# Side-chain changes in a minibinder against a Streptomyces pyridoxamine 5'-phosphate oxidase family protein

The starting design is a helical minibinder of 67 residues, set against a pyridoxamine 5'-phosphate oxidase family protein from Streptomyces. All structures are computed rather than measured, and every statement about binding is a prediction drawn from the modelled interface.

Target sequence: MALTREERETFLKEPHIAAFAVDAGAGRAPLTVPIWYQYEPDGTVWILIQADSRKNQLLSAAGRFSLMVDRLEPTIRYVSVEGPVLDTTPATREQLHEISARYLPADKVDGYVDFSWKEHGSQVIVRMRPERWLSSDLGTV

Starting binder sequence: DEAARRMRQLIRILRRLDDEASRRAYRRLQRVLKAYERDPGSPANQKAARDALYDAYVAINDYDNKF

Predicted starting complex, target first:
Amino acid sequence: MALTREERETFLKEPHIAAFAVDAGAGRAPLTVPIWYQYEPDGTVWILIQADSRKNQLLSAAGRFSLMVDRLEPTIRYVSVEGPVLDTTPATREQLHEISARYLPADKVDGYVDFSWKEHGSQVIVRMRPERWLSSDLGTV
Amino acid sequence: DEAARRMRQLIRILRRLDDEASRRAYRRLQRVLKAYERDPGSPANQKAARDALYDAYVAINDYDNKF
């Protein structure tokens, strides 16, 4: 059964691991990988990625991407969104901290942020506004 | 229990990833989840769960960083 607008937005606000997908060009299926994301109160999503990554190259060419999140408990549910890239901006340390704190245990966040900031090179925030939604609750297994 | 649900979710994701960090995180989560479910109030089990969750989230993010 499809989710209501409130249900799908609430689900997306939870820190699920998303499946990220972006068009990879002619002759290839979309690049699909797991990713951390943030969903903002203004309805935008963003991801934090390395500036020289394959993902960022494909995003620059495609101009849009999708995210799907799911769970298996208490019921099987998924929400998928897609839309255009609004902007790509250099990541700040504060943004790295924010997304790390969303997923990591609280006592591990500062150490990870220090490590990532030093070791992952230039990182960017890619923002998208969801234009299309797919969602369903499939009940229990 | 939210922590147990998160551990089960991450186990399913990690089993599909083919790098060594993901395989290590997968094995650790399986062991830790079993102990955690037997005694979730144990401070030792709670710490082991946080350590295993950290490894899992980082391994997934690092897998993504290859692309």
């Amino acid at each position: 059964m499809a989710l209501t607008r409130e249900e799908r937005e609430t689900f997306l606000k939870e820190p699920h691991i998303a499946a990220f997908a972006v068009d990879a060009g002619a002759g290839r299926a979309p690049l699909t990988v797991p990713i951390w994301y943030q969903y903002e109160p203004d309805g935008t999503v963003w991801i934090l990625i390395q500036a020289d990554s394959r993902k960022n190259q494909l995003l620059s060419a495609a101009g849009r991407f999708s995210l799907m999140v799911d769970r298996l408990e208490p019921t099987i549910r998924y929400v998928s969104v897609e839309g255009p890239v609004l902007d790509t901006t250099p990541a700040t340390r504060e943004q790295l901290h924010e997304i790390s704190a969303r997923y990591l245990p609280a006592d591990k966040v500062d150490g990870y942020v220090d490590f990532s900031w030093k070791e992952h090179g230039s990182q960017v925030i890619v923002r998208m506004r969801p234009e299309r939604w797919l969602s369903s609750d499939l009940g229990t297994v | 229990d939210e922590a147990a649900r998160r551990m089960r979710q991450l186990i399913r994701i990690l089993r599909r990833l083919d790098d060594e960090a993901s395989r290590r995180a997968y094995r650790r989560l399986q062991r830790v989840l079993k102990a955690y479910e037997r005694d979730p109030g144990s401070p030792a089990n709670q710490k082991a769960a946080r350590d295993a969750l950290y490894d899992a989230y980082v391994a997934i993010n690092d897998y993504d960083n290859k692309f």

Binder helix 3 makes most of the contacts. At one end, its Arg50 and Asp51 form salt bridges with target Asp107 and Lys108. Its middle, from Tyr54 to Asn61, lies across target Ile17, Pro34, Trp36, Tyr103, Leu104 and Tyr112. The binder's C-terminal residues reach the target strands at Leu31 to Ile35 and the helix bearing Arg54 and Lys55. Binder helix 1 runs beside target Asp70 to Glu73 and also meets Ile17.

Each variant is compared with its parent, the best design up to that point.

## 1. R8Q/D51E

When R8Q/D51E is introduced into the starting design, predicted binding declines. Gln8 in helix 1 gives up the salt bridge that Arg8 makes with target Glu73, and Glu51 in helix 3 only grazes target Lys108, the partner of Asp51. Binder Arg5, Asp64 and Phe67 also lose some packing, although Asp64 gains target Val33. The lost charge pairs are a plausible cause, but the two changes cannot be separated. The parent is kept.

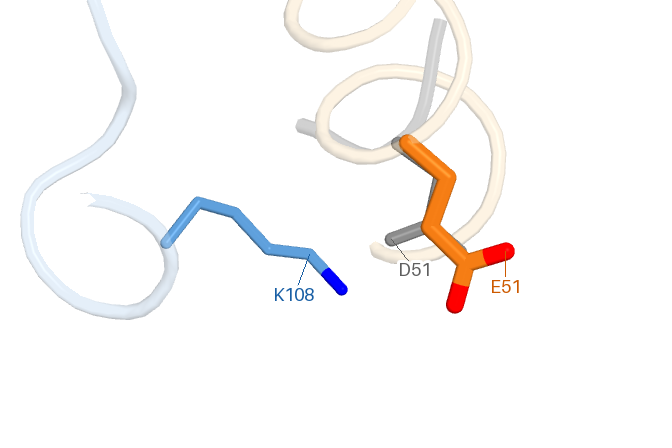
The D51E change beside target Lys108, with the old side chain in gray, the new one in orange and the target in blue. The close-ups each come from a single predicted structure, whose polar contacts are dashed; the text follows the consensus of the predictions, so the two can differ.

## 2. A21Q

Once A21Q is made, the binder is expected to grip the target about as tightly as the parent does. Position 21 lies in helix 2, and neither alanine nor glutamine makes a lasting contact with the target. A distant backbone hydrogen bond between binder Phe67 and target Lys55 drops out at no evident cost. The change is not adopted.

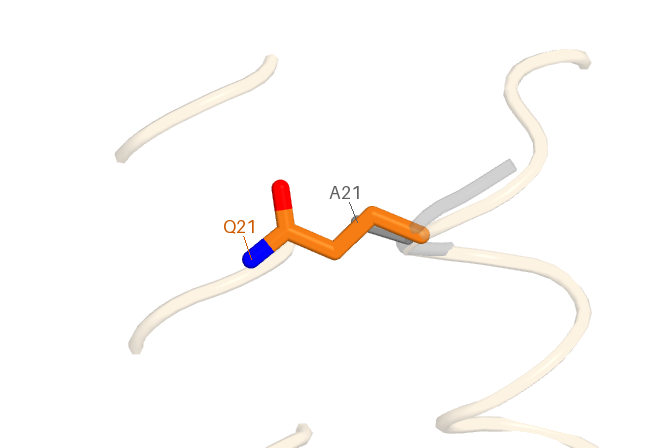
The A21Q change, with no target residue near enough to be drawn.

## 3. N61F

Introducing N61F is predicted to lower binding sharply. Asn61, in helix 3, rests against target Trp36 and hydrogen-bonds to target Tyr112. The variant cannot be placed reliably on the target, so its contacts are unknown. Phenylalanine is much larger and has no polar group, which suggests that this site lacks room for a ring despite its aromatic neighbours. Asn61 stays.

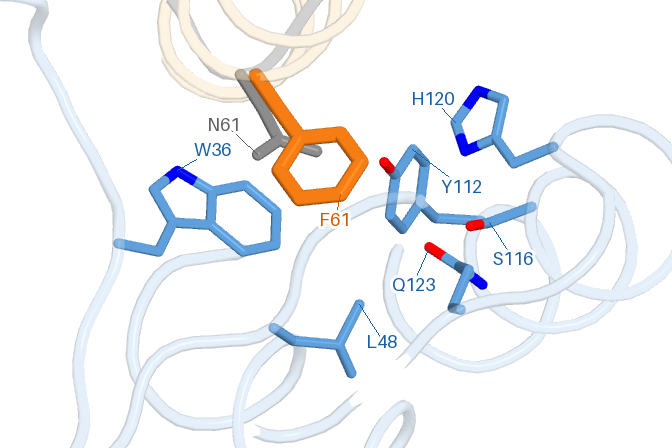
The N61F change among target Trp36, Tyr112, Ser116 and His120.

## 4. R50Y/L53H

The R50Y/L53H change severely hurts predicted binding. In the parent's helix 3, Arg50 lies against target Pro105 and pairs with Asp107, while Leu53 just brushes Pro105. No dependable bound arrangement emerges for the variant. Tyrosine removes the positive charge facing Asp107, and histidine puts a polar ring in place of an aliphatic side chain; either or both could be responsible. Neither is kept.

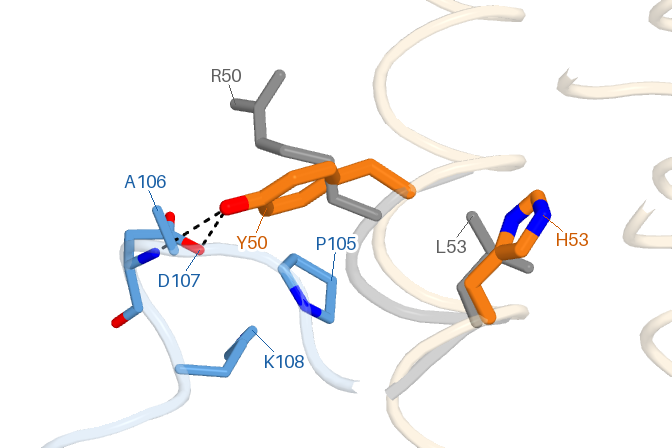
The R50Y/L53H changes near target Pro105, Asp107 and Lys108.

## 5. R12V

In the presence of R12V, modelled binding appears enhanced. Arg12 in helix 1 leans on target Leu72, whereas the shorter valine hardly reaches it. Elsewhere, binder Asn61 loses its hydrogen bond to Tyr112, and binder Asp64 trades Ile35 for Val33 and loses its backbone hydrogen bond to Lys55. These contacts do not explain the gain, though removing a long, charged side chain from beside a leucine may help. This variant becomes the parent.

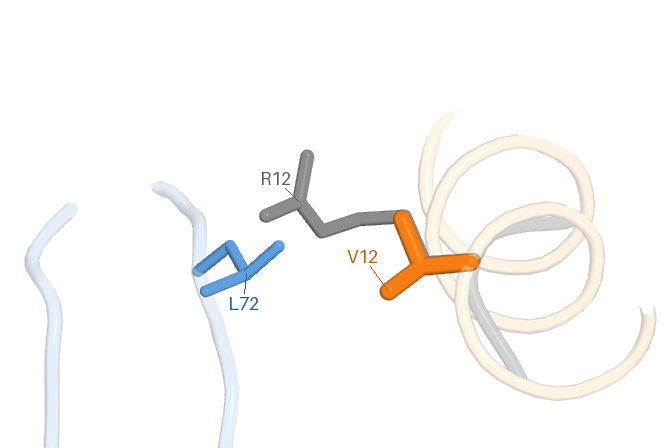
The R12V change next to target Leu72.

## 6. Y57L

The model suggests that Y57L leaves affinity lower than before. Tyr57, midway along helix 3, contacts target Ile17, Trp36, Tyr103 and Leu104. Leucine keeps Ile17, Leu104 and the hydrogen bond from the binder backbone to Trp36, but no longer packs against either aromatic residue. Binder Gln9 also loses its hydrogen bond to the Asp70 backbone. Leucine probably fills this hydrophobic site less completely, and Tyr57 is retained.

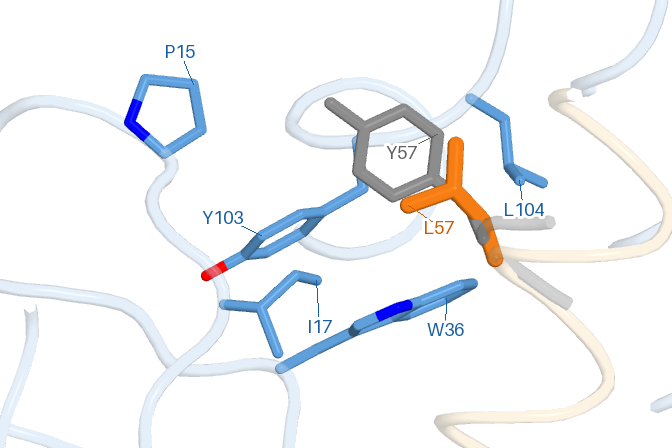
The Y57L change among target Ile17, Trp36, Tyr103 and Leu104.

## 7. V58F

When V58F is introduced into the parent, predicted binding falls steeply. Val58 in helix 3 sits against target Tyr112, and with phenylalanine there the binder has no trustworthy position on the target. A likely reason is crowding, since a ring needs much more space than valine does between the helix and Tyr112. The change is discarded.

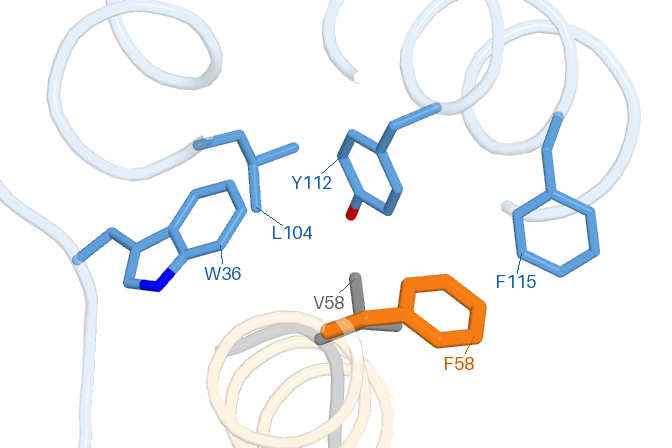
The V58F change near target Trp36, Leu104, Tyr112 and Phe115.

## 8. R50K/Y54F

Once R50K/Y54F is made, the binder is predicted to hold the target more tightly than the parent does. Lys50 preserves the Pro105 contact and the salt bridge to target Asp107, and now also packs against that aspartate. One helical turn away, Phe54 keeps the tyrosine's contacts with target Leu104, Lys108 and Tyr112 and adds Pro105.

Further along, the hydrogen bonds from binder Asn61 to Tyr112 and from the Asp64 backbone to Lys55 return. Binder Tyr63 gains contact with Pro34, while Asp64 loses its packing against Lys55. Helix 3 may be seated better overall, but neither change can take the credit alone. Both are carried forward.

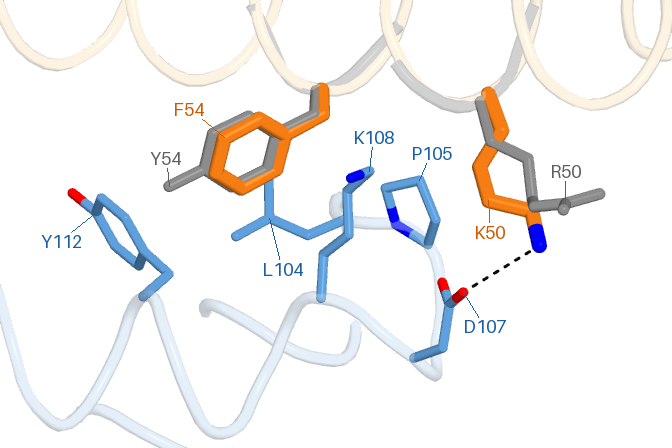
The R50K/Y54F changes against target Leu104, Pro105, Asp107, Lys108 and Tyr112.

## 9. Y63L

Introducing Y63L is expected to reduce binding greatly. Tyr63, late in helix 3, lies against target Pro34, which leucine scarcely reaches. The neighbouring binder Asp64 also loses target Val33. Aromatic rings often stack well on proline, and the loss of that broad surface may account for part of the drop. Tyr63 stays.

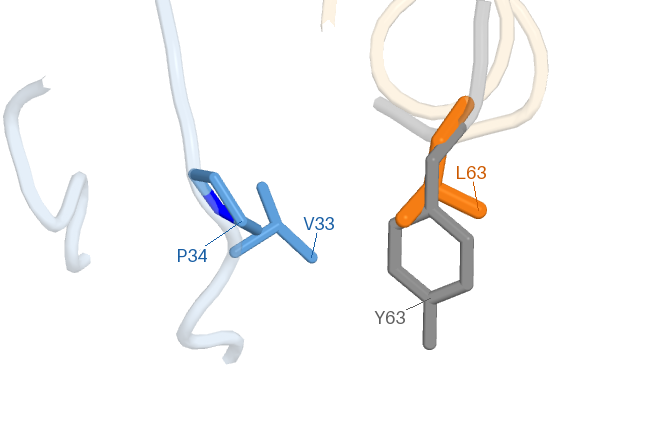
The Y63L change beside target Val33 and Pro34.

## 10. D64S

The D64S change helps predicted binding. Asp64, near the end of helix 3, contacts target Val33 and holds target Lys55 through a salt bridge and a backbone hydrogen bond. Serine gives up Val33 and the salt bridge but keeps the backbone bond, and its side chain hydrogen-bonds to both Lys55 and the backbone of target Pro34. Unlike a carboxylate, a hydroxyl can donate to a backbone carbonyl, and it costs less to bury, which may explain the gain. This variant becomes the parent.

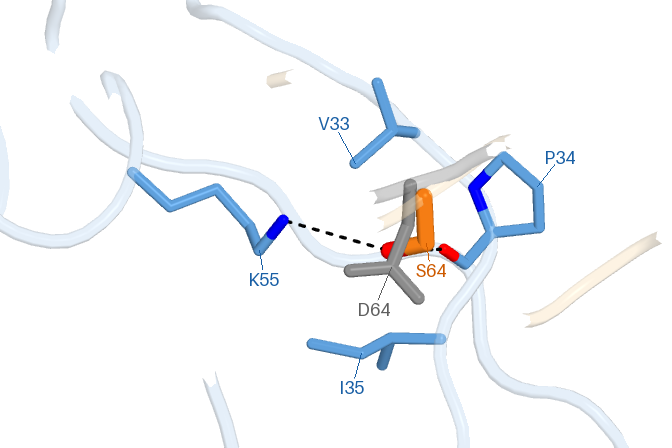
The D64S change among target Val33, Pro34, Ile35 and Lys55.

## 11. N65D

In the presence of N65D, predicted binding appears unaffected. At the end of helix 3, aspartate meets target Gln50 just as asparagine does, and the new charge forms no salt bridge. Binder Phe67 loses target Leu31 without a clear penalty. The site seems to accept either of these similarly shaped side chains, and the parent is kept.

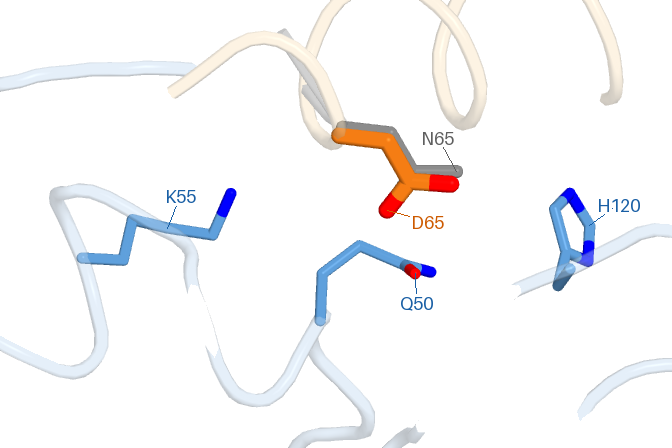
The N65D change near target Gln50, Lys55 and His120.

## 12. D51N

The model suggests that D51N leaves affinity where it was. The salt bridge from Asp51 in helix 3 to target Lys108 becomes a hydrogen bond, so a neutral polar group of the same length appears sufficient. This hints that the decline in variant 1 involves Arg8 or the longer glutamate, beyond the loss of this charge pair. Asp51 is retained.

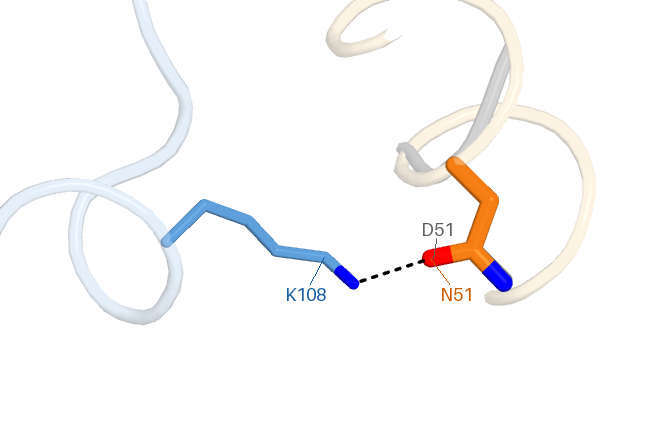
The D51N change facing target Lys108.

## 13. I13M/F67I

When I13M/F67I is introduced into the parent, predicted binding drops markedly. Met13 in helix 1 still contacts target Ile17. Ile67 at the C terminus still meets target Leu31 and Val33 and keeps the backbone hydrogen bonds to target Arg54 and Lys55. Only the contact between binder Tyr63 and Pro34 disappears. The contacts do not readily explain so large a drop, nor show which change causes it. Both are discarded.

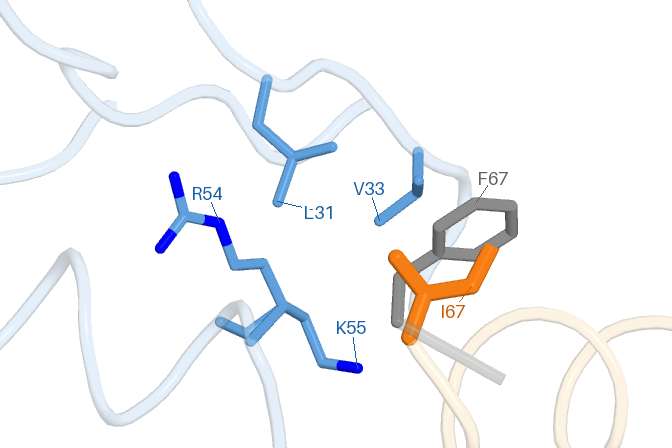
The F67I change beside target Leu31, Val33, Arg54 and Lys55.

## 14. F54Y/V58T

Once F54Y/V58T is made, the binder is expected to grip about as firmly as the parent does. In helix 3, Tyr54 keeps the phenylalanine's contacts with target Leu104, Pro105, Lys108 and Tyr112. Thr58, close to valine in shape, keeps Tyr112 and adds Leu104. Unless the changes offset each other, both sites tolerate a hydroxyl, which fits the idea that size is the problem with Phe58. The parent is kept.

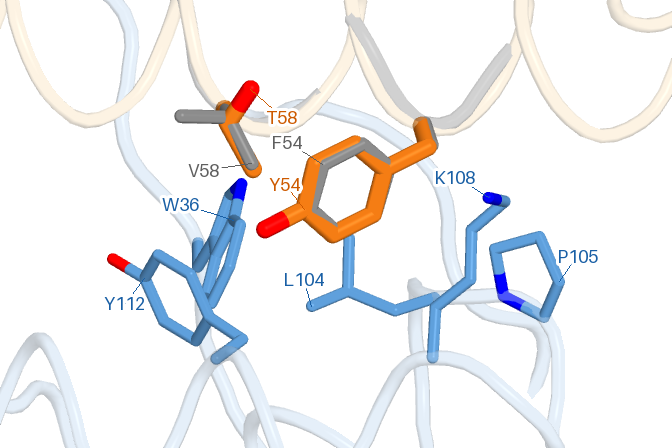
The F54Y/V58T changes near target Trp36, Leu104, Pro105, Lys108 and Tyr112.

## 15. Y57W

Introducing Y57W is predicted to weaken binding. Tryptophan retains the tyrosine's contacts with target Ile17, Tyr103 and Leu104 and the backbone hydrogen bond to Trp36. It even adds a hydrogen bond to the Tyr103 backbone, and binder Arg6 gains one to the backbone of target Pro15. The contacts therefore do not explain the decline. Since the smaller leucine also fares worse, the site may be closely matched to the shape of tyrosine, which stays.

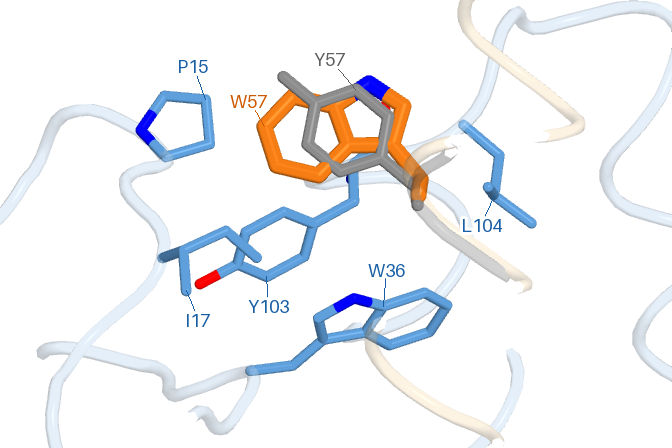
The Y57W change among target Pro15, Ile17, Trp36, Tyr103 and Leu104.

## 16. Q9A

The Q9A change is neutral for predicted binding. Gln9 in helix 1 hydrogen-bonds to the side chain of target Asp70 and to the backbones of Asp70 and Leu72, while alanine makes no persistent contact. These bonds seem to add little, perhaps because water can replace them. The change is not adopted.

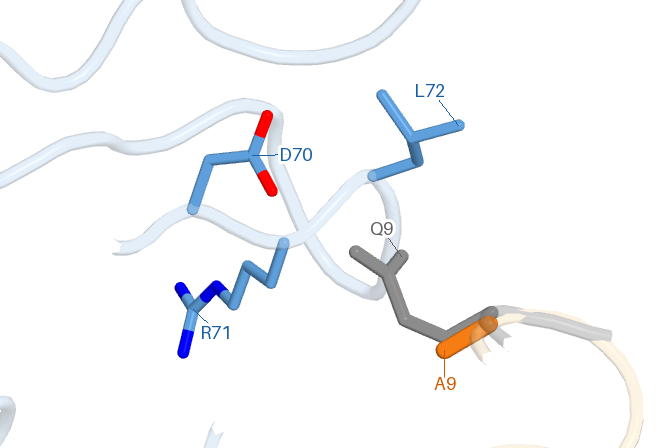
The Q9A change beside target Asp70, Arg71 and Leu72.

## The final design and what the target favors

The best design is variant 10, which carries R12V/R50K/Y54F/D64S. It is predicted to bind far better than the starting design, and its interface is modelled with confidence.

Final binder sequence: DEAARRMRQLIVILRRLDDEASRRAYRRLQRVLKAYERDPGSPANQKAAKDALFDAYVAINDYSNKF

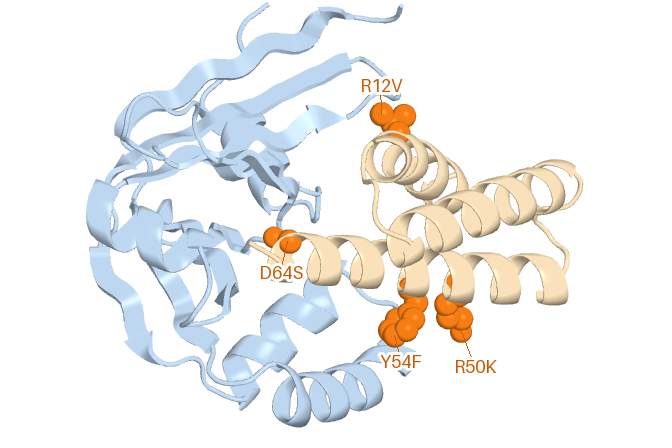
The final complex, with the target in pale blue, the binder in pale orange and the side chains that differ from the start as orange spheres.

The predictions favor an interface carried by binder helix 3, with aromatic side chains at positions 54, 57 and 63. Phenylalanine or tyrosine suits position 54 against target Leu104, Pro105 and Tyr112. Tyrosine is preferred at 57, against target Ile17, Tyr103 and Leu104, and at 63, against target Pro34. Between these rings, compact side chains do best: valine or threonine at 58 and asparagine at 61.

At the ends of the helix, the predictions favor lysine at 50 facing target Asp107 (tested together with Phe54), aspartate or asparagine at 51 facing target Lys108, and serine at 64 between the target's Pro34 backbone and Lys55. In helix 1, valine is preferred to arginine at 12. Binder positions 9, 21 and 65 accept the substitutions tried.

The changes to avoid are phenylalanine at 58 or 61, leucine at 57 or 63, and tryptophan at 57. The pairs R8Q/D51E, R50Y/L53H and I13M/F67I are also disfavored, so binder Arg8, Ile13, Leu53 and Phe67 are best kept until they are tested singly.